# Replacements in a nanobody designed against Cmr5

The target is the CRISPR type III-B/RAMP module-associated protein Cmr5 from Dethiosulfovibrio.

Target sequence: MTVTREQCFAQRAFKAVSDRIDGFGGSDRDKKLKEYKSFVRSFPALIQSCGLAQALAFAISKNHGDVVEDLMATLDHQGNSQDFQESVRTCQLRDYMRKSREAMDAAGWVKRYADGLIEDKE

Starting nanobody, numbered sequentially: QVKLEESGGGLVQAGGSLRLSCAASGRTFSINAVGWFRQTPGKERELVAAIITSSGVTHYADSVKGRFTISRDNAKSTVYLQMNSLKPEDTAVYYCAAIDFVRDKRYWGPGTQVTVSS

The two are predicted to dock like this:
Amino acid sequence: MTVTREQCFAQRAFKAVSDRIDGFGGSDRDKKLKEYKSFVRSFPALIQSCGLAQALAFAISKNHGDVVEDLMATLDHQGNSQDFQESVRTCQLRDYMRKSREAMDAAGWVKRYADGLIEDKE
Amino acid sequence: QVKLEESGGGLVQAGGSLRLSCAASGRTFSINAVGWFRQTPGKERELVAAIITSSGVTHYADSVKGRFTISRDNAKSTVYLQMNSLKPEDTAVYYCAAIDFVRDKRYWGPGTQVTVSS
């Protein structure tokens, strides 16, 4: 069966967010879920406003390597977060623009599933 | 608007099985995913299993992998949770939730009690 790029992003984001929810534990689980959801909700707009390279650096600086990893899983990017960031910093402008558009779309799917699967705390 | 109704809960002995149903009615064509959640008193709801309605891709919490199976019947707008090898720690109110990406809404059913005795 053939699937579209958007269907692939949807399926991978579903898996990534679901695994993330299951992976948070301990006494801080609810706090970690709230922080993850909050950052993920703003992340597509951050990519749009600041560009992919700056958005990735900001996510890392705010201890949201988890969001970067879930974005990478949605993009089906092979390698670790450091390799991904390096590829973004060193690629030619045309590739940078394409990566930024794809990343914004993929981050949108991560946001949608986080909104749907993570309950808001009162 | 979408309405969800759970059924199939009840009392069962440890090791037994139950099958939960989540029937959706109303404007169901925009529902992108359905999740089963469970809640014990004093705790927040936790995700148990979820399915993408169009593709059938599933997710299971680690605590239920290999014992629970989520499935769908799109013609009936119904999602099922088959619960095998039940344990006392599975005792909870089970809720289904439907996620509508078009309307940016999540719909909940009223819940069904599952009680597993030792």

All structures and outcomes here come from computation, not experiment.

## T58I

Q: The binder's Thr58, in CDR2, only grazes the target's Phe14. Will T58I let the binder engage the target more strongly?

A: No, far less strongly in the prediction, so the starting design stays. The variant cannot be placed reliably, and so slight a contact does not explain the loss.

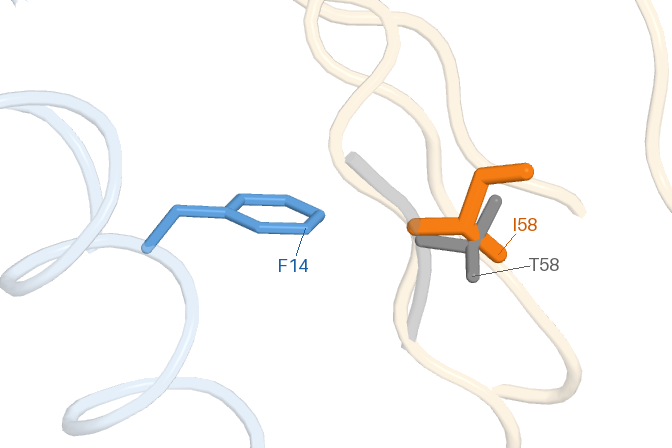
T58I beside target Phe14, with the old side chain gray, the new one orange and target residues blue. Dashes in these pictures mark polar contacts in a single prediction; the description keeps to bonds found in a majority of the models.

## V57G

Q: Val57, in CDR2, rests against the target's Gln11 and Phe14. Does V57G weaken or strengthen the binder's grip?

A: It greatly weakens the predicted grip, and no dependable binding arrangement emerges. Glycine probably uncovers this patch of target helix and loosens the binder's loop.

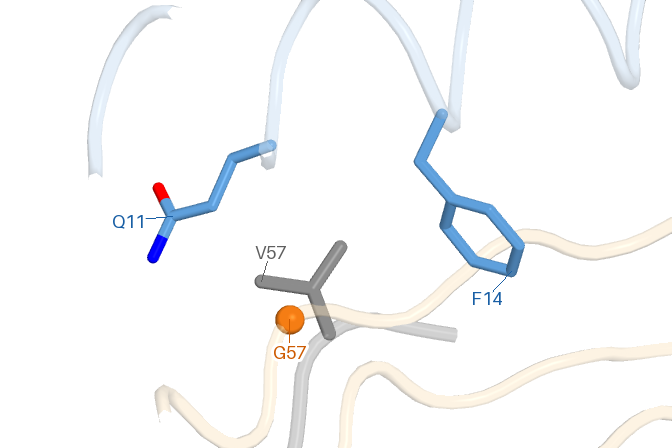
V57G with target Gln11 and Phe14.

## S55N

Q: Ser55, in CDR2, brushes the target's Gln11. Is S55N better, worse or the same for binding, compared with the best design so far?

A: Predicted binding is far worse, and the binder's position becomes uncertain. This spot may need a side chain as small as serine.

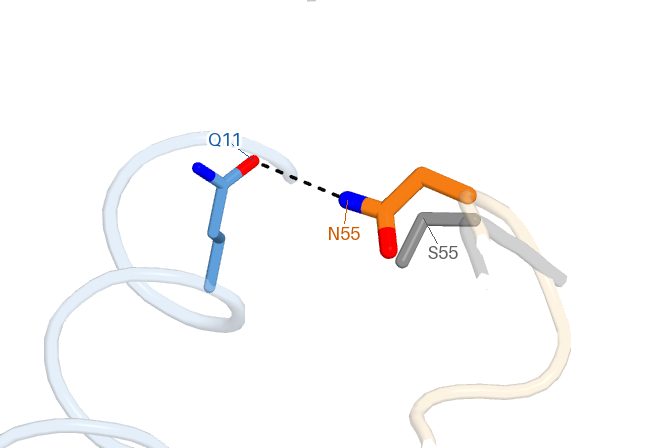
S55N with target Gln11.

## A33D

Q: Ala33, in CDR1, makes marginal contact with the target's Tyr113. Is A33D deleterious to binding?

A: Yes, it is predicted to be deleterious. No trustworthy complex results, but burying a charge near an aromatic ring could be costly.

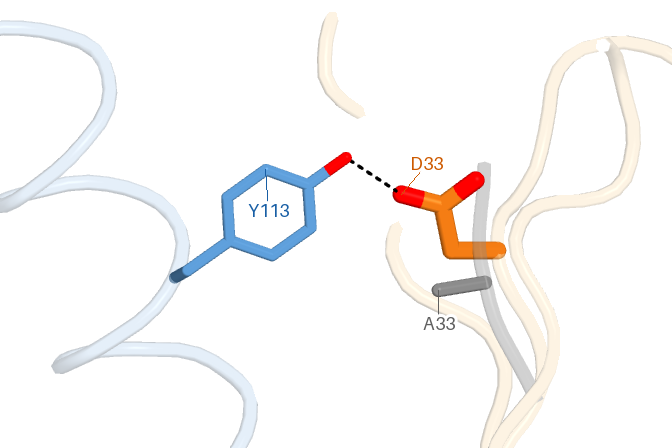
A33D with target Tyr113.

## F101W

Q: Phe101, in CDR3, nestles against the target's helical residues Trp109, Arg112 and Tyr113. How does F101W affect binding?

A: Very unfavorably: predicted binding suffers badly, with no clear placement. Tryptophan is still aromatic, but its larger ring system may not fit.

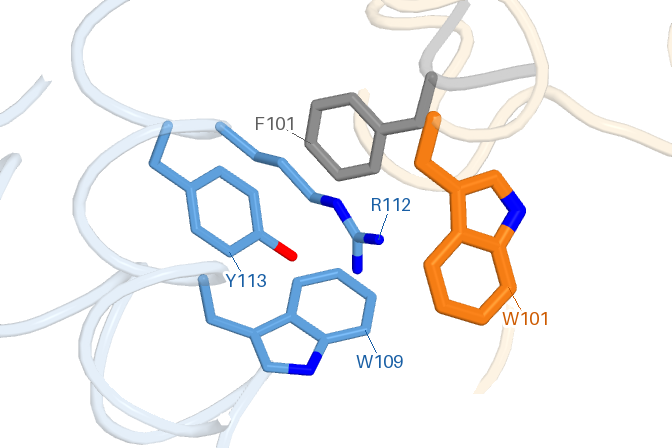
F101W with target Trp109, Arg112 and Tyr113.

## D104E

Q: Asp104, in CDR3, has no lasting contact with the target. Will D104E let the binder engage more strongly?

A: Yes, more strongly in the prediction, and D104E is carried forward. Glu104 has no lasting contact either, but the binder's Arg106 gains a hydrogen bond to the backbone of target Asp115. The longer side chain may help indirectly, by adjusting the loop.

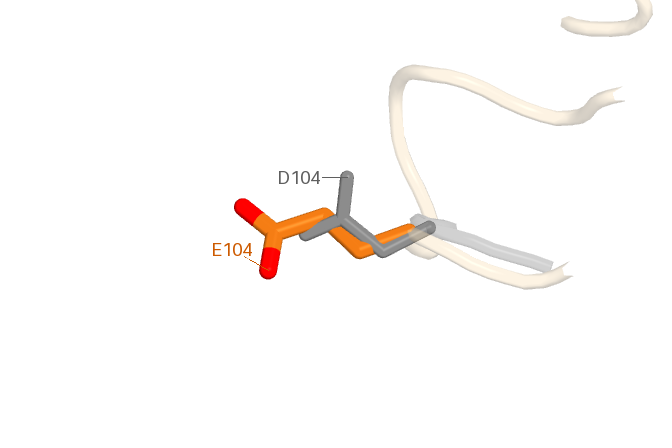
D104E, with no target residue near enough to draw.

## I99L

Q: Ile99, in CDR3, lies against the target's Gly116 and Leu117 at a helix end. Does I99L weaken or strengthen the grip?

A: It strengthens the modelled grip, so I99L joins D104E in the best design so far. Leu99 keeps the same partners, while binder framework residues Glu44 and Trp108 lose their packing against target Asp30 and Glu119, respectively. These contacts do not explain the gain, though leucine's different branching may suit the surface better.

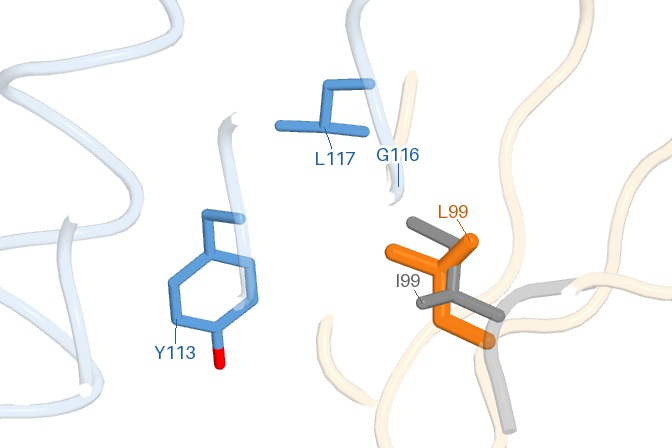
I99L with target Tyr113, Gly116 and Leu117.

## L99F

Q: The binder's Leu99 now covers target Gly116 and Leu117. Is L99F better, worse or the same for binding, compared with the best design so far?

A: Far worse by prediction, with no convincing fit. A rigid ring is probably too bulky this near the target's backbone.

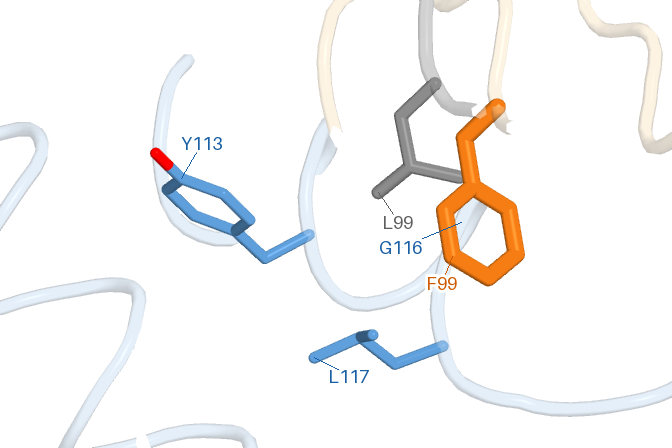
L99F with target Tyr113, Gly116 and Leu117.

## F101S

Q: The ring of binder Phe101 meets target Trp109, Arg112 and Tyr113. Is F101S deleterious to binding?

A: Yes, severely so in the prediction, and the binding geometry is unresolved. Small, polar serine presumably cannot replace the ring's broad nonpolar surface.

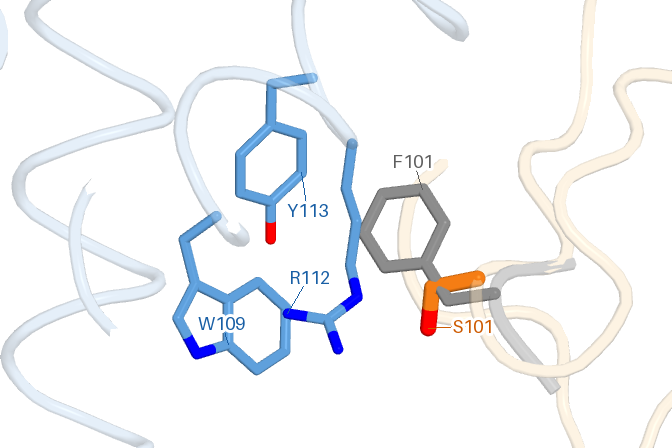
F101S with target Trp109, Arg112 and Tyr113.

## R106L

Q: Arg106, in CDR3, hydrogen-bonds to the target's backbone at Asp115, Gly116 and Ile118. It also leans on target Gly116 and forms a salt bridge with Glu119, although the target's like-charged Lys37 is close. How does R106L affect binding?

A: Very unfavorably: computed binding falls sharply, and the binder has no reliable placement. Losing the polar bonds likely outweighs any relief from repulsion.

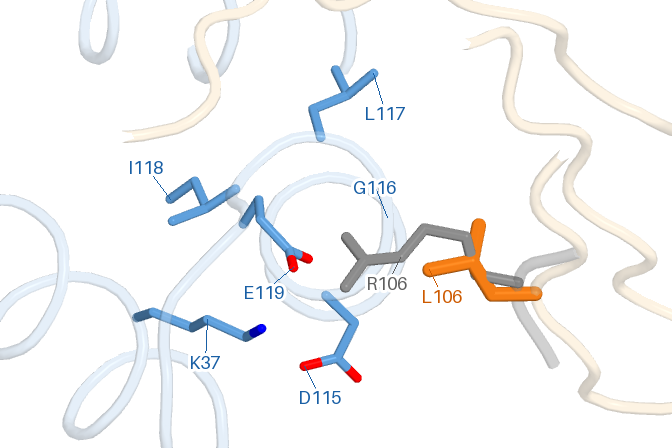
R106L laid onto the earlier design's pose, with target Lys37 and Asp115 through Glu119.

## R106I

Q: Binder Arg106 ties into the target's backbone and Glu119. Will R106I let the binder engage more strongly?

A: No, less strongly in the prediction. Ile106 still touches target Gly116, but the hydrogen bonds and salt bridge vanish, as does the like-charge pairing with Lys37. Nonpolar contact alone seems insufficient here.

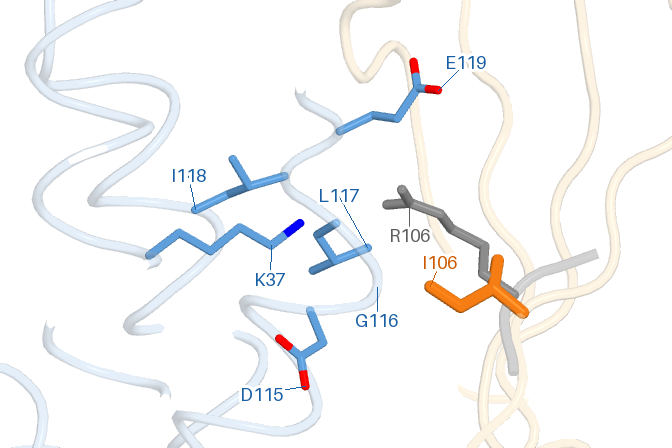
R106I with target Lys37 and Asp115 through Glu119.

## F101M

Q: Binder Phe101 sits against target Trp109, Arg112 and Tyr113. Does F101M weaken or strengthen the grip?

A: It greatly weakens the predicted grip. Met101 reaches the same residues, so the difference may lie in the quality of the fit: a flexible chain is a poor copy of a flat ring among aromatic and arginine side chains.

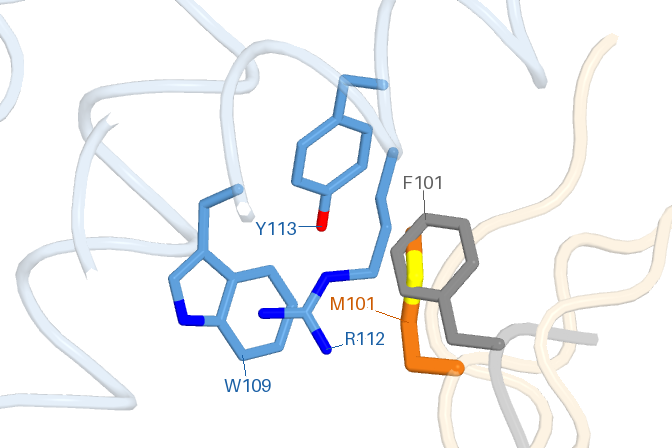
F101M with target Trp109, Arg112 and Tyr113.

## N32D

Q: Asn32, in CDR1, touches and hydrogen-bonds to target Tyr113. Is N32D better, worse or the same for binding, compared with the best design so far?

A: Predicted binding is worse, and Asp32 keeps no consistent target contact. Aspartate has a similar shape, but it adds a charge and removes the amide's hydrogen-bond donor, either of which could disrupt the pairing.

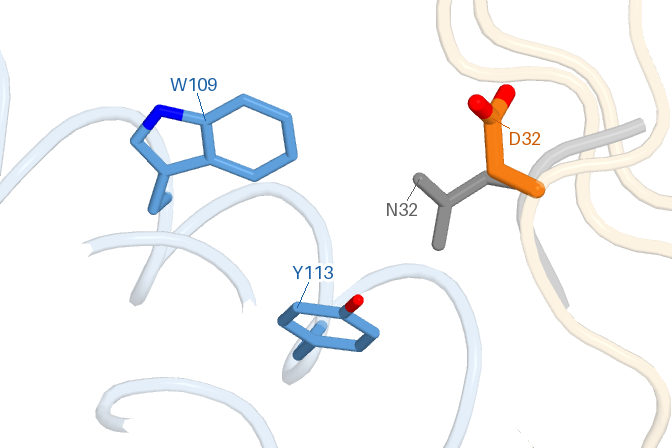
N32D with target Trp109 and Tyr113.

## L99Y

Q: Binder Leu99 rests on target Gly116 and Leu117. Is L99Y deleterious to binding?

A: Yes, it is predicted to be highly deleterious, and no credible complex emerges. As with phenylalanine, the ring probably crowds the helix end.

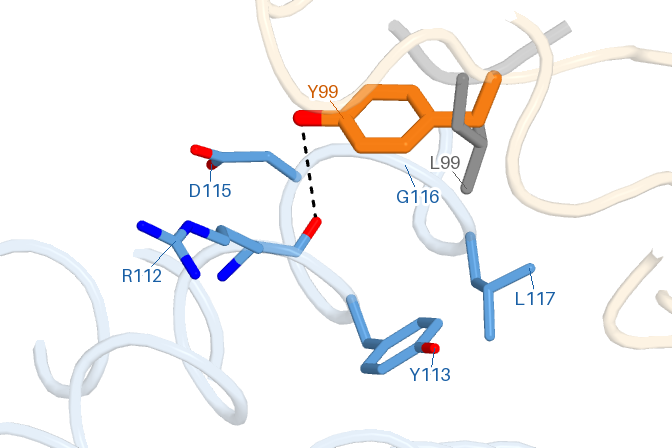
L99Y with target Arg112, Tyr113, Asp115, Gly116 and Leu117.

## S55D

Q: Binder Ser55 only just reaches target Gln11. How does S55D affect binding?

A: Very unfavorably: modelled binding suffers heavily. Asp55 presses against Gln11 and hydrogen-bonds to it, but binder Asn32 loses its packing and hydrogen bond with target Tyr113. A larger residue here may shift the binder, trading a valuable contact for a lesser one.

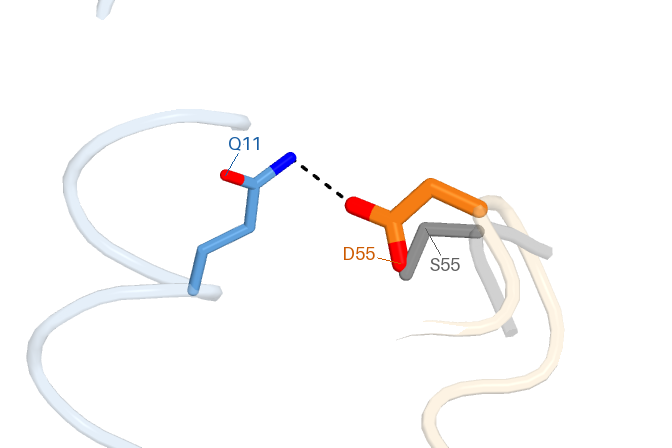
S55D with target Gln11.

## F101P

Q: Binder Phe101 contacts target Trp109, Arg112 and Tyr113. Will F101P let the binder engage more strongly?

A: No, far less strongly by prediction. Pro101 keeps Trp109 and Arg112, adding a backbone hydrogen bond to the latter, but leaves Tyr113. Binder Ser55 and Leu99 gain packing against target Gln11 and Tyr113, respectively, and binder Glu104 forms a salt bridge with target Lys111. However, Leu99 loses target Leu117, and binder Arg106 loses its bond to the backbone of target Ile118. Proline probably reshapes CDR3, and the gains apparently cannot offset these losses and the missing ring.

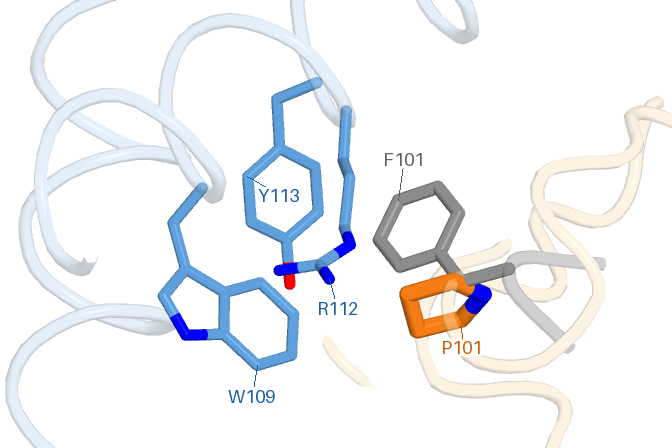
F101P with target Trp109, Arg112 and Tyr113.

## The final design and what the target wants

The best design overall is D104E/I99L, predicted to bind far better than the start, with moderate confidence in its modelled interface.

Final sequence: QVKLEESGGGLVQAGGSLRLSCAASGRTFSINAVGWFRQTPGKERELVAAIITSSGVTHYADSVKGRFTISRDNAKSTVYLQMNSLKPEDTAVYYCAALDFVREKRYWGPGTQVTVSS

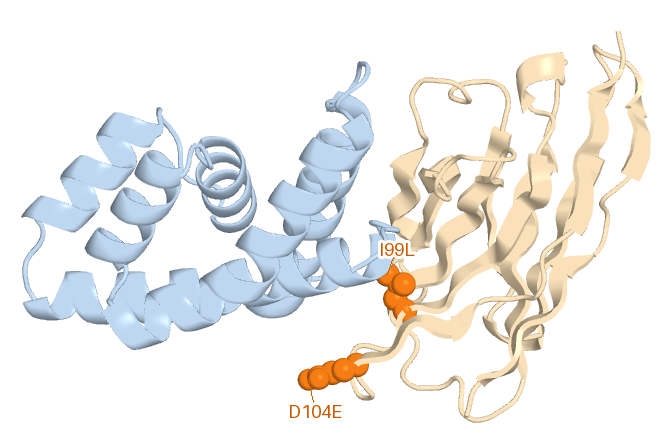
The final complex, with the target pale blue, the binder pale orange and the D104E/I99L side chains as orange spheres.

The predictions favor a CDR3 with phenylalanine at 101 against target Trp109, Arg112 and Tyr113, and leucine at 99 over target Gly116 and Leu117. They favor arginine at 106, where it bonds to the target's backbone and Glu119, and glutamate over aspartate at 104, apparently for indirect reasons.

In the other loops, they favor asparagine at 32 for target Tyr113, valine at 57 for target Gln11 and Phe14, and keeping the binder's Ala33, Ser55 and Thr58. The binder's Ala50, Ile52 and His59 also cover target Phe14, and its framework Phe37 and Leu47 meet target Leu117, though no replacement tests these positions.

The predictions argue against aromatic bulk at 99, the nonpolar leucine or isoleucine at 106, aspartate at 32 or 33, larger residues at 55, glycine at 57 and isoleucine at 58. Tryptophan, methionine, serine and proline all fall far short at 101. Keeping the same partners, or adding a hydrogen bond, does not by itself secure good predicted binding; side-chain shape appears to matter as well.